Interviewer: What surface does the binder cover on this target, a DksA/TraR C4-type zinc finger domain-containing protein from Candidatus Nealsonbacteria? The binder is a nanobody, and both chains are numbered sequentially.

Target: MDNQGTPLLTEIIPKYEGIYPPETIEVVYSYLRNRIVNLTPIVEANKRVPLITAIERESCERGKGEEEIEKRSKNNTATKKVLADCEVAWQKLVDGTAHLCTECGGEIDKDRKQAVPAAGRCKECQEKIGLLVF

Starting nanobody: EVQLVESGGGLVQPGGSLRLSCAASGRTSSIISMGWFRQAPGQEREFVALIDFFGGSTDYSDSAKGRFTISRDNAKNTVYLQMNSLKPEDTGVYFCAARRFITRPFEYWGQGTQVTVSS

Modelled complex:
Amino acid sequence: MDNQGTPLLTEIIPKYEGIYPPETIEVVYSYLRNRIVNLTPIVEANKRVPLITAIERESCERGKGEEEIEKRSKNNTATKKVLADCEVAWQKLVDGTAHLCTECGGEIDKDRKQAVPAAGRCKECQEKIGLLVF
Amino acid sequence: EVQLVESGGGLVQPGGSLRLSCAASGRTSSIISMGWFRQAPGQEREFVALIDFFGGSTDYSDSAKGRFTISRDNAKNTVYLQMNSLKPEDTGVYFCAARRFITRPFEYWGQGTQVTVSS
């Protein structure tokens, strides 16, 4: 069973010459790799766990099991979303576009990228989204 | 663009073994998972095995578990399916598949290699 990652860090660093120092790429690479490694088995295992067993199905018919099924569904969805966001960030890292804001096309500065390795928006665009939510 | 080329199919007797290979080329650095599917004539394509590149996790269909082993050679961008204890019901075209997201369906498909298990 192979457990090695795909692209090497040494293949990625040159794509960001003049954009991010190698240490920034190393932080982002390690964070995303570790998050994907840790979350993948959880997401895969949740696909196989039945949401309803025979006993839970009987209880659900009487209304008792609905809260627990809902809670598990919400937790699985949240974990899958975190993994999906990390996967998108990983694809951008590999493509040489991790520094580009998806909203404005401007640069995500290195300090933001180190603090939030999966960030797809620059600070300004992220703040605008937060305002729109309220 | 990712291209996948399967090889290693053929005719074997029941109880025999085959090793399938899938070589990936093109933009392979974006691929994080590969797998094998199979299709018998007149039937839907069915899952056989997958490997997720981060951490090396594998998964198998019930019919493959215990008999088939998926493995990867990172240096060659190649994934293998070792098939042991082959049965006539394993007959079909075996397709390699690859994806950039384990949270999404497989995106890239090979042309397939024929496996025939015949008494």

Designer: It covers a mostly helical face, formed by target stretches Arg33 to Arg48 and Lys80 to Val94, plus a loop near the N-terminus. Nonpolar side chains there lie among charged ones. All structures and binding effects here are computed, not measured, and may be mistaken.

Interviewer: Describe how the F101H mutant binds compared with the starting design.

Designer: It is predicted to bind far more weakly. The binder's Phe101, in CDR3, rests against target Glu87, Val88 and Gln91. Histidine is smaller and more polar, so it may cover that patch poorly, but the mutant has no reliable pose to confirm this.

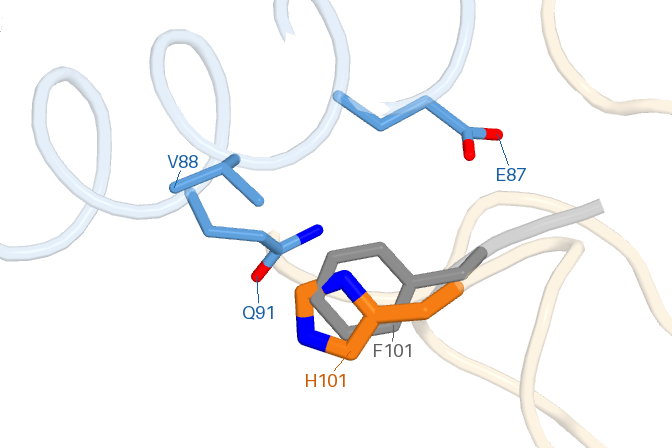
F101H laid onto the earlier pose near Glu87, Val88 and Gln91, with the old side chain gray, the new one orange and target residues blue. The close-ups each come from a single predicted structure, whose polar contacts are dashed; a bond that most other predictions lack is treated as absent in the text.

Interviewer: What happens to binding in the R27I/S29T/S30G/F54I mutant?

Designer: It likely goes down. In CDR2, Phe54 lies against target Arg33, Ile36, Val37 and Trp90. Isoleucine gains Thr6 and backbone hydrogen bonds with Asn3 and Arg33 but loses Val37, while the binder's Ile102 leaves Glu44. The CDR1 substitutions change little at the interface. Losing the broad aromatic ring may be the cost, though it isn't isolated.

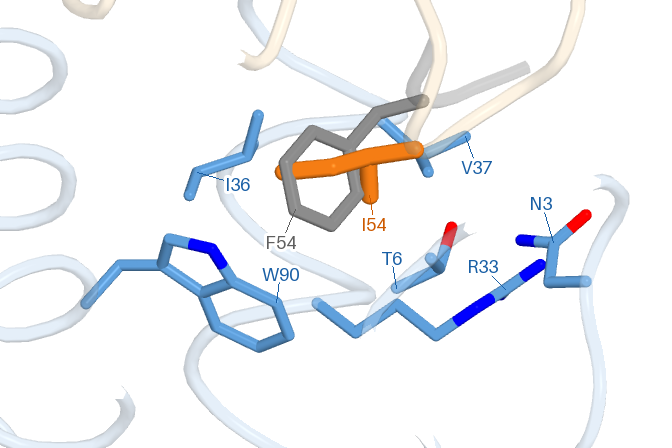
F54I with target Asn3, Thr6, Arg33, Ile36, Val37 and Trp90.

Interviewer: State how the R100K substitution alters the interaction.

Designer: The predicted interaction is diminished. Lysine keeps this CDR3 position's positive charge, its packing against target Gln91 and its backbone hydrogen bond there. The binder's Ile32 loses contact with Glu87, but that hardly explains the result.

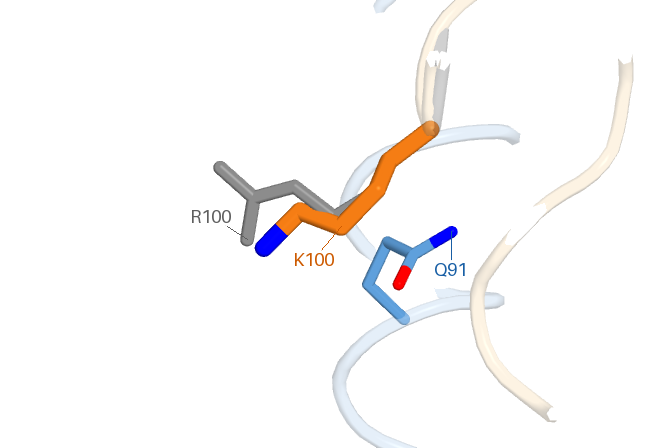
R100K beside target Gln91.

Interviewer: How would binding shift if the binder took on I31V/G55K/I102V/T103W?

Designer: It would likely weaken sharply, and no dependable pose emerges. In the running best, Ile102 sits among target Thr40, Val43, Glu44 and Leu83, while Thr103 meets Lys80, Leu83 and Ala84 and hydrogen-bonds to Glu87. Valine might underfill the first site and tryptophan crowd the second, but these effects can't be separated from the other substitutions.

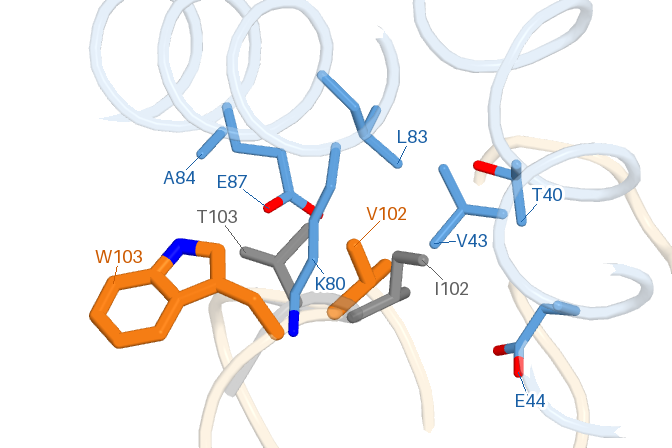
T103W and I102V laid onto the earlier pose near target Thr40, Val43, Leu83 and Glu87.

Interviewer: Any binding penalty from S30R/G55L/S57T/F101Y?

Designer: Yes, a large predicted penalty. Arg30 adds a salt bridge to target Asp95, Leu55 reaches Val37, Thr40 and Pro41, and Tyr101 keeps phenylalanine's partners. Meanwhile, the binder's Ile32 loses Glu87, Asp52 loses Thr40 and Ile102 loses Val43. Perhaps the added bulk unseats the loops, so new contacts come at the expense of existing ones.

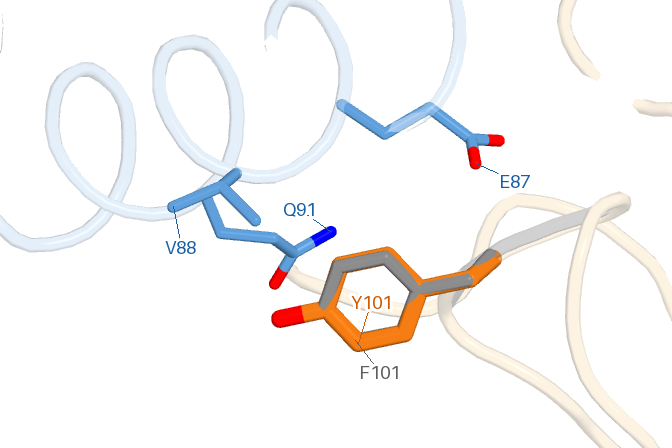
F101Y with target Glu87, Val88 and Gln91.

Interviewer: Does I32V leave the binder's affinity intact?

Designer: No, predicted affinity actually increases. Ile32 in CDR1 presses against target Glu87, whereas valine, one carbon smaller, only grazes Glu87, Trp90 and Gln91. The binder's Arg100 also stops packing against Gln91, and Ile102 against Glu44. Relief of crowding is possible, but the contacts don't account for the gain. This mutant becomes the running best.

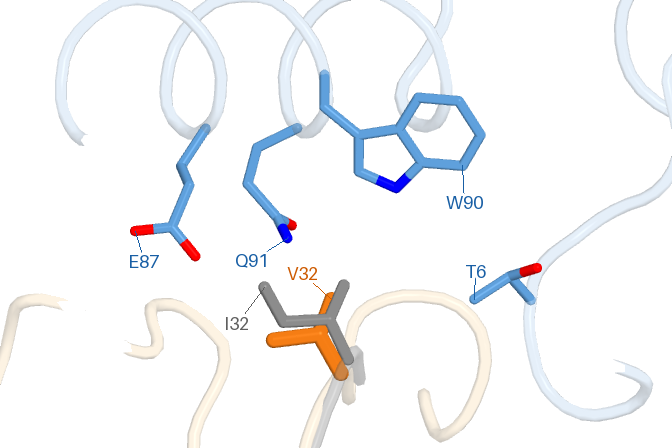
I32V with target Thr6, Glu87, Trp90 and Gln91.

Interviewer: Describe how the D52N/G55P/R99N/F101N mutant binds compared with the running best.

Designer: It is expected to bind much more weakly, and its placement is uncertain. The binder gives up the arginine that forms a salt bridge with target Glu44 and the ring that covers Val88, while proline constrains CDR2. Neutralizing Asp52 could ease repulsion from Glu44, but any such benefit is hidden.

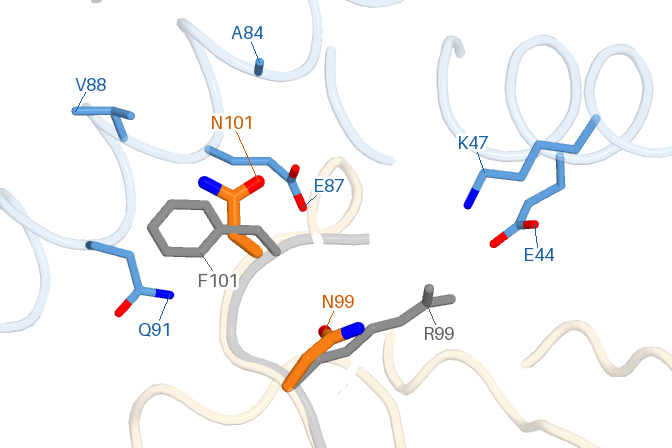
F101N and R99N laid onto the earlier pose near target Glu44, Lys47, Glu87, Val88 and Gln91.

Interviewer: What happens to binding in the R27N/S29A/G56N/D59W mutant?

Designer: It likely goes up. In CDR2, Asp59 pairs with target Arg48 in the starting design but has no steady partner in the running best. Tryptophan there spreads across Pro41, Glu44, Ala45 and Arg48, and Asn56 gains Gln4. In CDR1, Ala29 still skims Pro7 and Val94, and Asn27 gives up a salt bridge with Asp95. A broad ring covering more helix plausibly helps, though no substitution can take sole credit. All four join I32V in the running best.

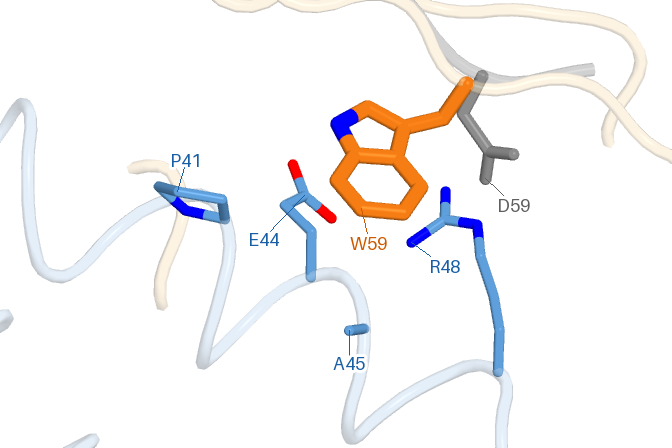
D59W with target Pro41, Glu44, Ala45 and Arg48.

Interviewer: State how the F53L substitution alters the interaction.

Designer: The modelled interaction is greatly diminished. Phe53 only brushes target Gln4 and Thr6, and leucine makes no steady contact. Elsewhere, the binder's Trp59 loses Arg48 and Asp52 moves away from Glu44, although Arg100 regains packing with Gln91. I infer that the ring helps shape CDR2, which would explain its importance despite so little direct contact.

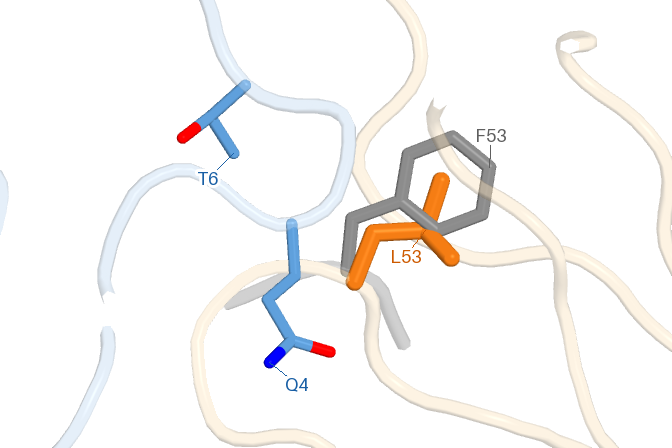
F53L near target Gln4 and Thr6.

Interviewer: How would binding shift with S30T/F54M/N56G/R104L?

Designer: It would likely weaken a great deal. Met54 keeps most of phenylalanine's partners and adds a backbone hydrogen bond with target Arg33, but loses Thr6. Gly56 drops Gln4, Leu104 loses a faint contact with Val88, and Thr30 keeps the backbone bond to Gln91. A looser hold on the target's N-terminal loop may contribute, as may replacing a rigid ring with a flexible chain.

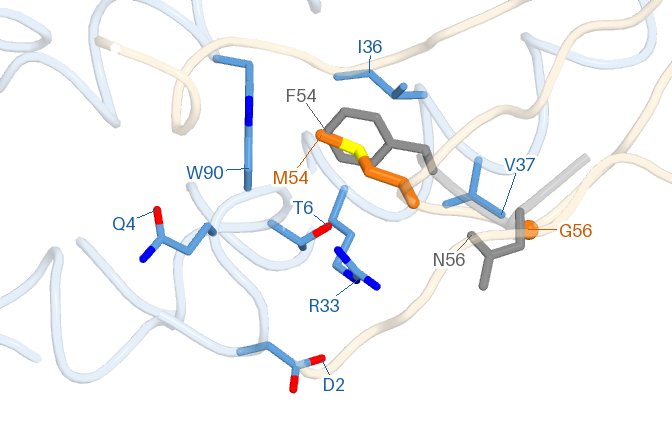
F54M and N56G with target Gln4, Thr6, Arg33, Ile36, Val37 and Trp90.

Interviewer: Any binding penalty from S30P/D52L/R99Y/I102Y?

Designer: Yes, a heavy one in the prediction, which finds no convincing pose. Proline could disturb the binder's backbone where Ser30 bonds to target Gln91. Tyr99 cannot form the salt bridge with Glu44, and Tyr102 may be too large for the space by Val43 and Leu83. Leu52 also removes a charge, and the individual effects remain unknown.

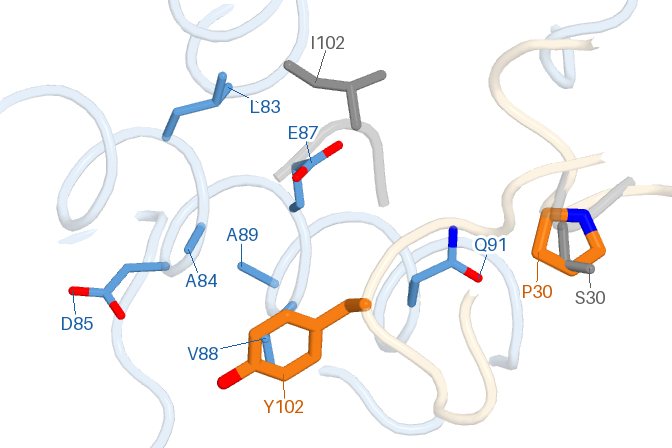
I102Y and S30P laid onto the earlier pose near target Leu83, Glu87, Val88 and Gln91.

Interviewer: Does F54Y/N56S/R100Y/I102A leave affinity intact?

Designer: No, predicted affinity drops steeply, with no trustworthy pose. Ala102 removes most of the side chain that meets target Thr40, Val43 and Leu83, and Tyr54 brings a hydroxyl to the largely nonpolar patch around Ile36 and Trp90. Either could hurt, as could altering the binder residues that meet Gln4 and Gln91.

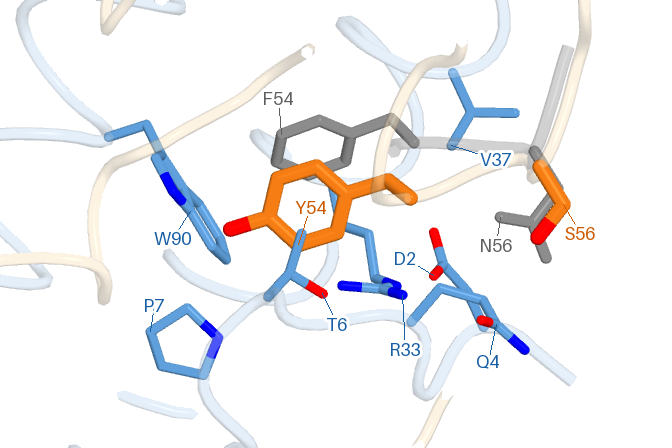
F54Y and N56S laid onto the earlier pose near target Gln4, Thr6, Arg33, Val37 and Trp90.

Interviewer: Describe how the I102P mutant binds compared with the running best.

Designer: It is predicted to bind far more weakly and cannot be placed with confidence. Besides its side-chain packing, the binder's Ile102 makes backbone hydrogen bonds with target Lys47 and Glu87. Proline lacks an amide hydrogen, restricts the backbone and has less reach, so it probably compromises both roles. This time the substitution stands alone, so the loss traces to this position.

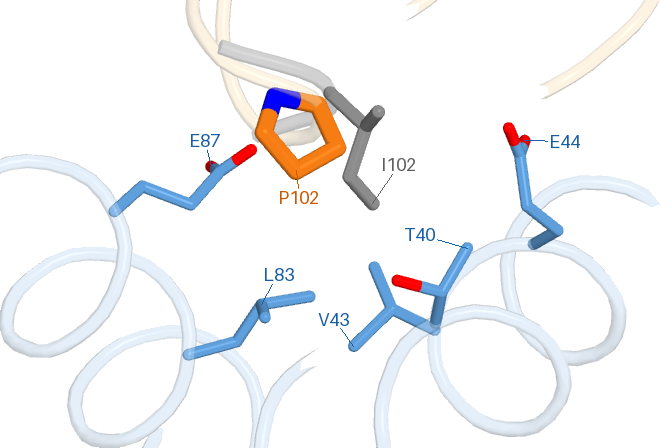
I102P laid onto the earlier pose near target Thr40, Val43, Glu44, Leu83 and Glu87.

Interviewer: What happens to binding when F101H is made in the current running best?

Designer: It likely goes down sharply, again without a credible pose. The binder's Phe101 still covers target Glu87, Val88 and Gln91 in this background, and the substitutions carried forward apparently cannot make up for a more polar ring there.

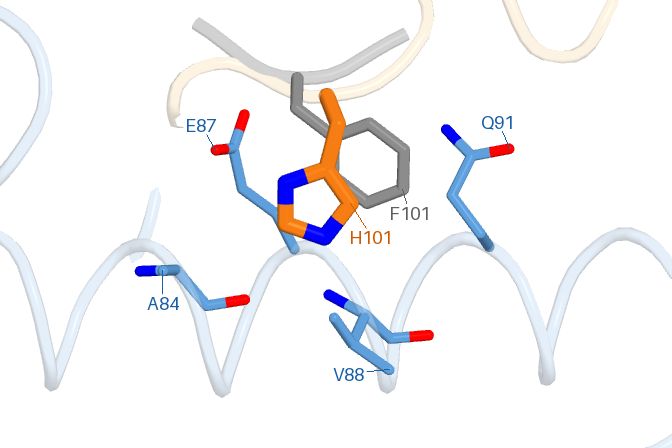
F101H laid onto the earlier pose near target Ala84, Glu87, Val88 and Gln91.

Interviewer: State how A29M/S30I/G55R/R99H alters the interaction.

Designer: The computed interaction is much diminished, and the pose is unresolved. Histidine is shorter than arginine and mostly neutral, so the binder's salt bridge to target Glu44 probably goes. The other substitutions add bulk near Pro7, Gln91 and Val37, which might also interfere.

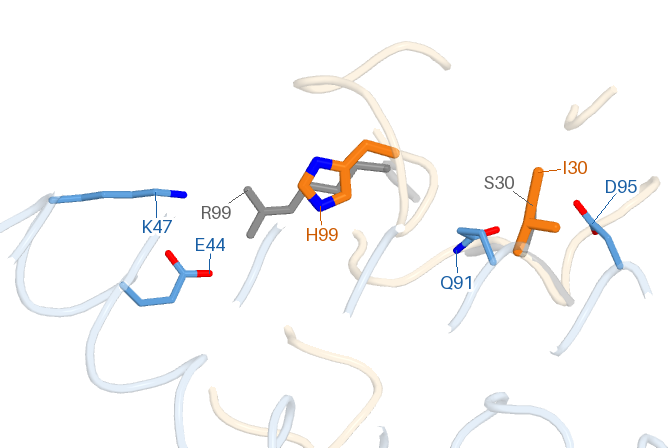
R99H and S30I laid onto the earlier pose near target Glu44, Lys47, Gln91 and Asp95.

Interviewer: How would binding shift if the binder took on L50Y/G55S/W59R/F101N?

Designer: It would likely weaken greatly, with no firm pose to inspect. Arg59 replaces the tryptophan covering target Pro41 and Ala45 and could bring positive charge close to Arg48. Asn101 removes the ring over Val88, while Tyr50 and Ser55 enlarge residues that have only glancing contacts. The blame can't be apportioned.

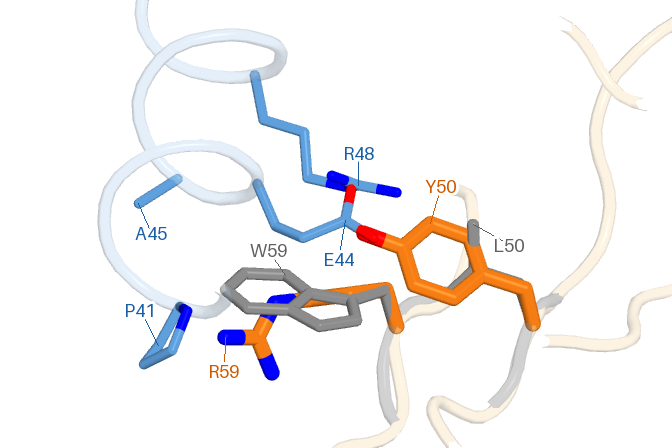
W59R and L50Y laid onto the earlier pose near target Pro41, Glu44, Ala45 and Arg48.

Interviewer: Which design comes out best overall?

Designer: The one carrying R27N/S29A/I32V/G56N/D59W. It is predicted to bind better than the start, and its interface is modelled with confidence.

Final nanobody: EVQLVESGGGLVQPGGSLRLSCAASGNTASIVSMGWFRQAPGQEREFVALIDFFGNSTWYSDSAKGRFTISRDNAKNTVYLQMNSLKPEDTGVYFCAARRFITRPFEYWGQGTQVTVSS

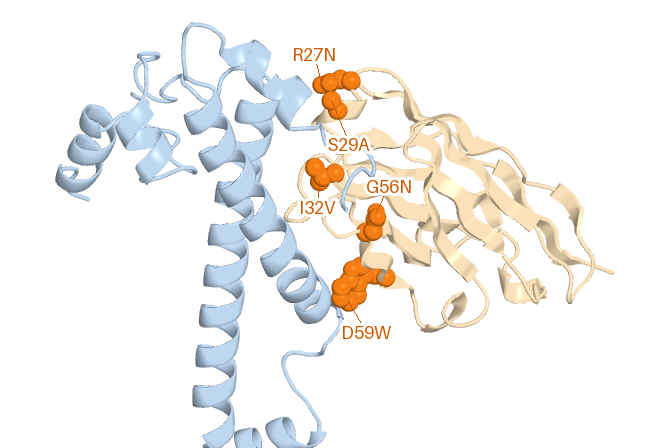
The final complex, with the target pale blue, the binder pale orange and side chains that differ from the start as orange spheres.

Interviewer: What does this target want from a binder?

Designer: The predictions favor nonpolar side chains of the right shape, supported by hydrogen bonds. In CDR3, that means Phe101 over target Val88 and Ile102 against Val43 and Leu83, with its backbone free to bond to Lys47 and Glu87. Beside them, small polar Thr103 bonds to Glu87, positively charged Arg99 pairs with Glu44, and arginine is preferred to lysine at position 100.

In CDR2, they favor aromatic rings: Phe54 against target Ile36, Val37 and Trp90, Trp59 across Pro41 to Arg48, and Phe53 as a likely support. Asn56 and framework Arg72 meet the target's Gln4. In CDR1, valine beats isoleucine at position 32, and Ser30 bonds through its backbone to Gln91.

The clearest things to avoid are histidine at binder position 101, proline at 102 and leucine at 53. Replacing Phe54, Gly55 or Arg99 also accompanies predicted losses every time, but only in combined mutants, so that warning is less certain.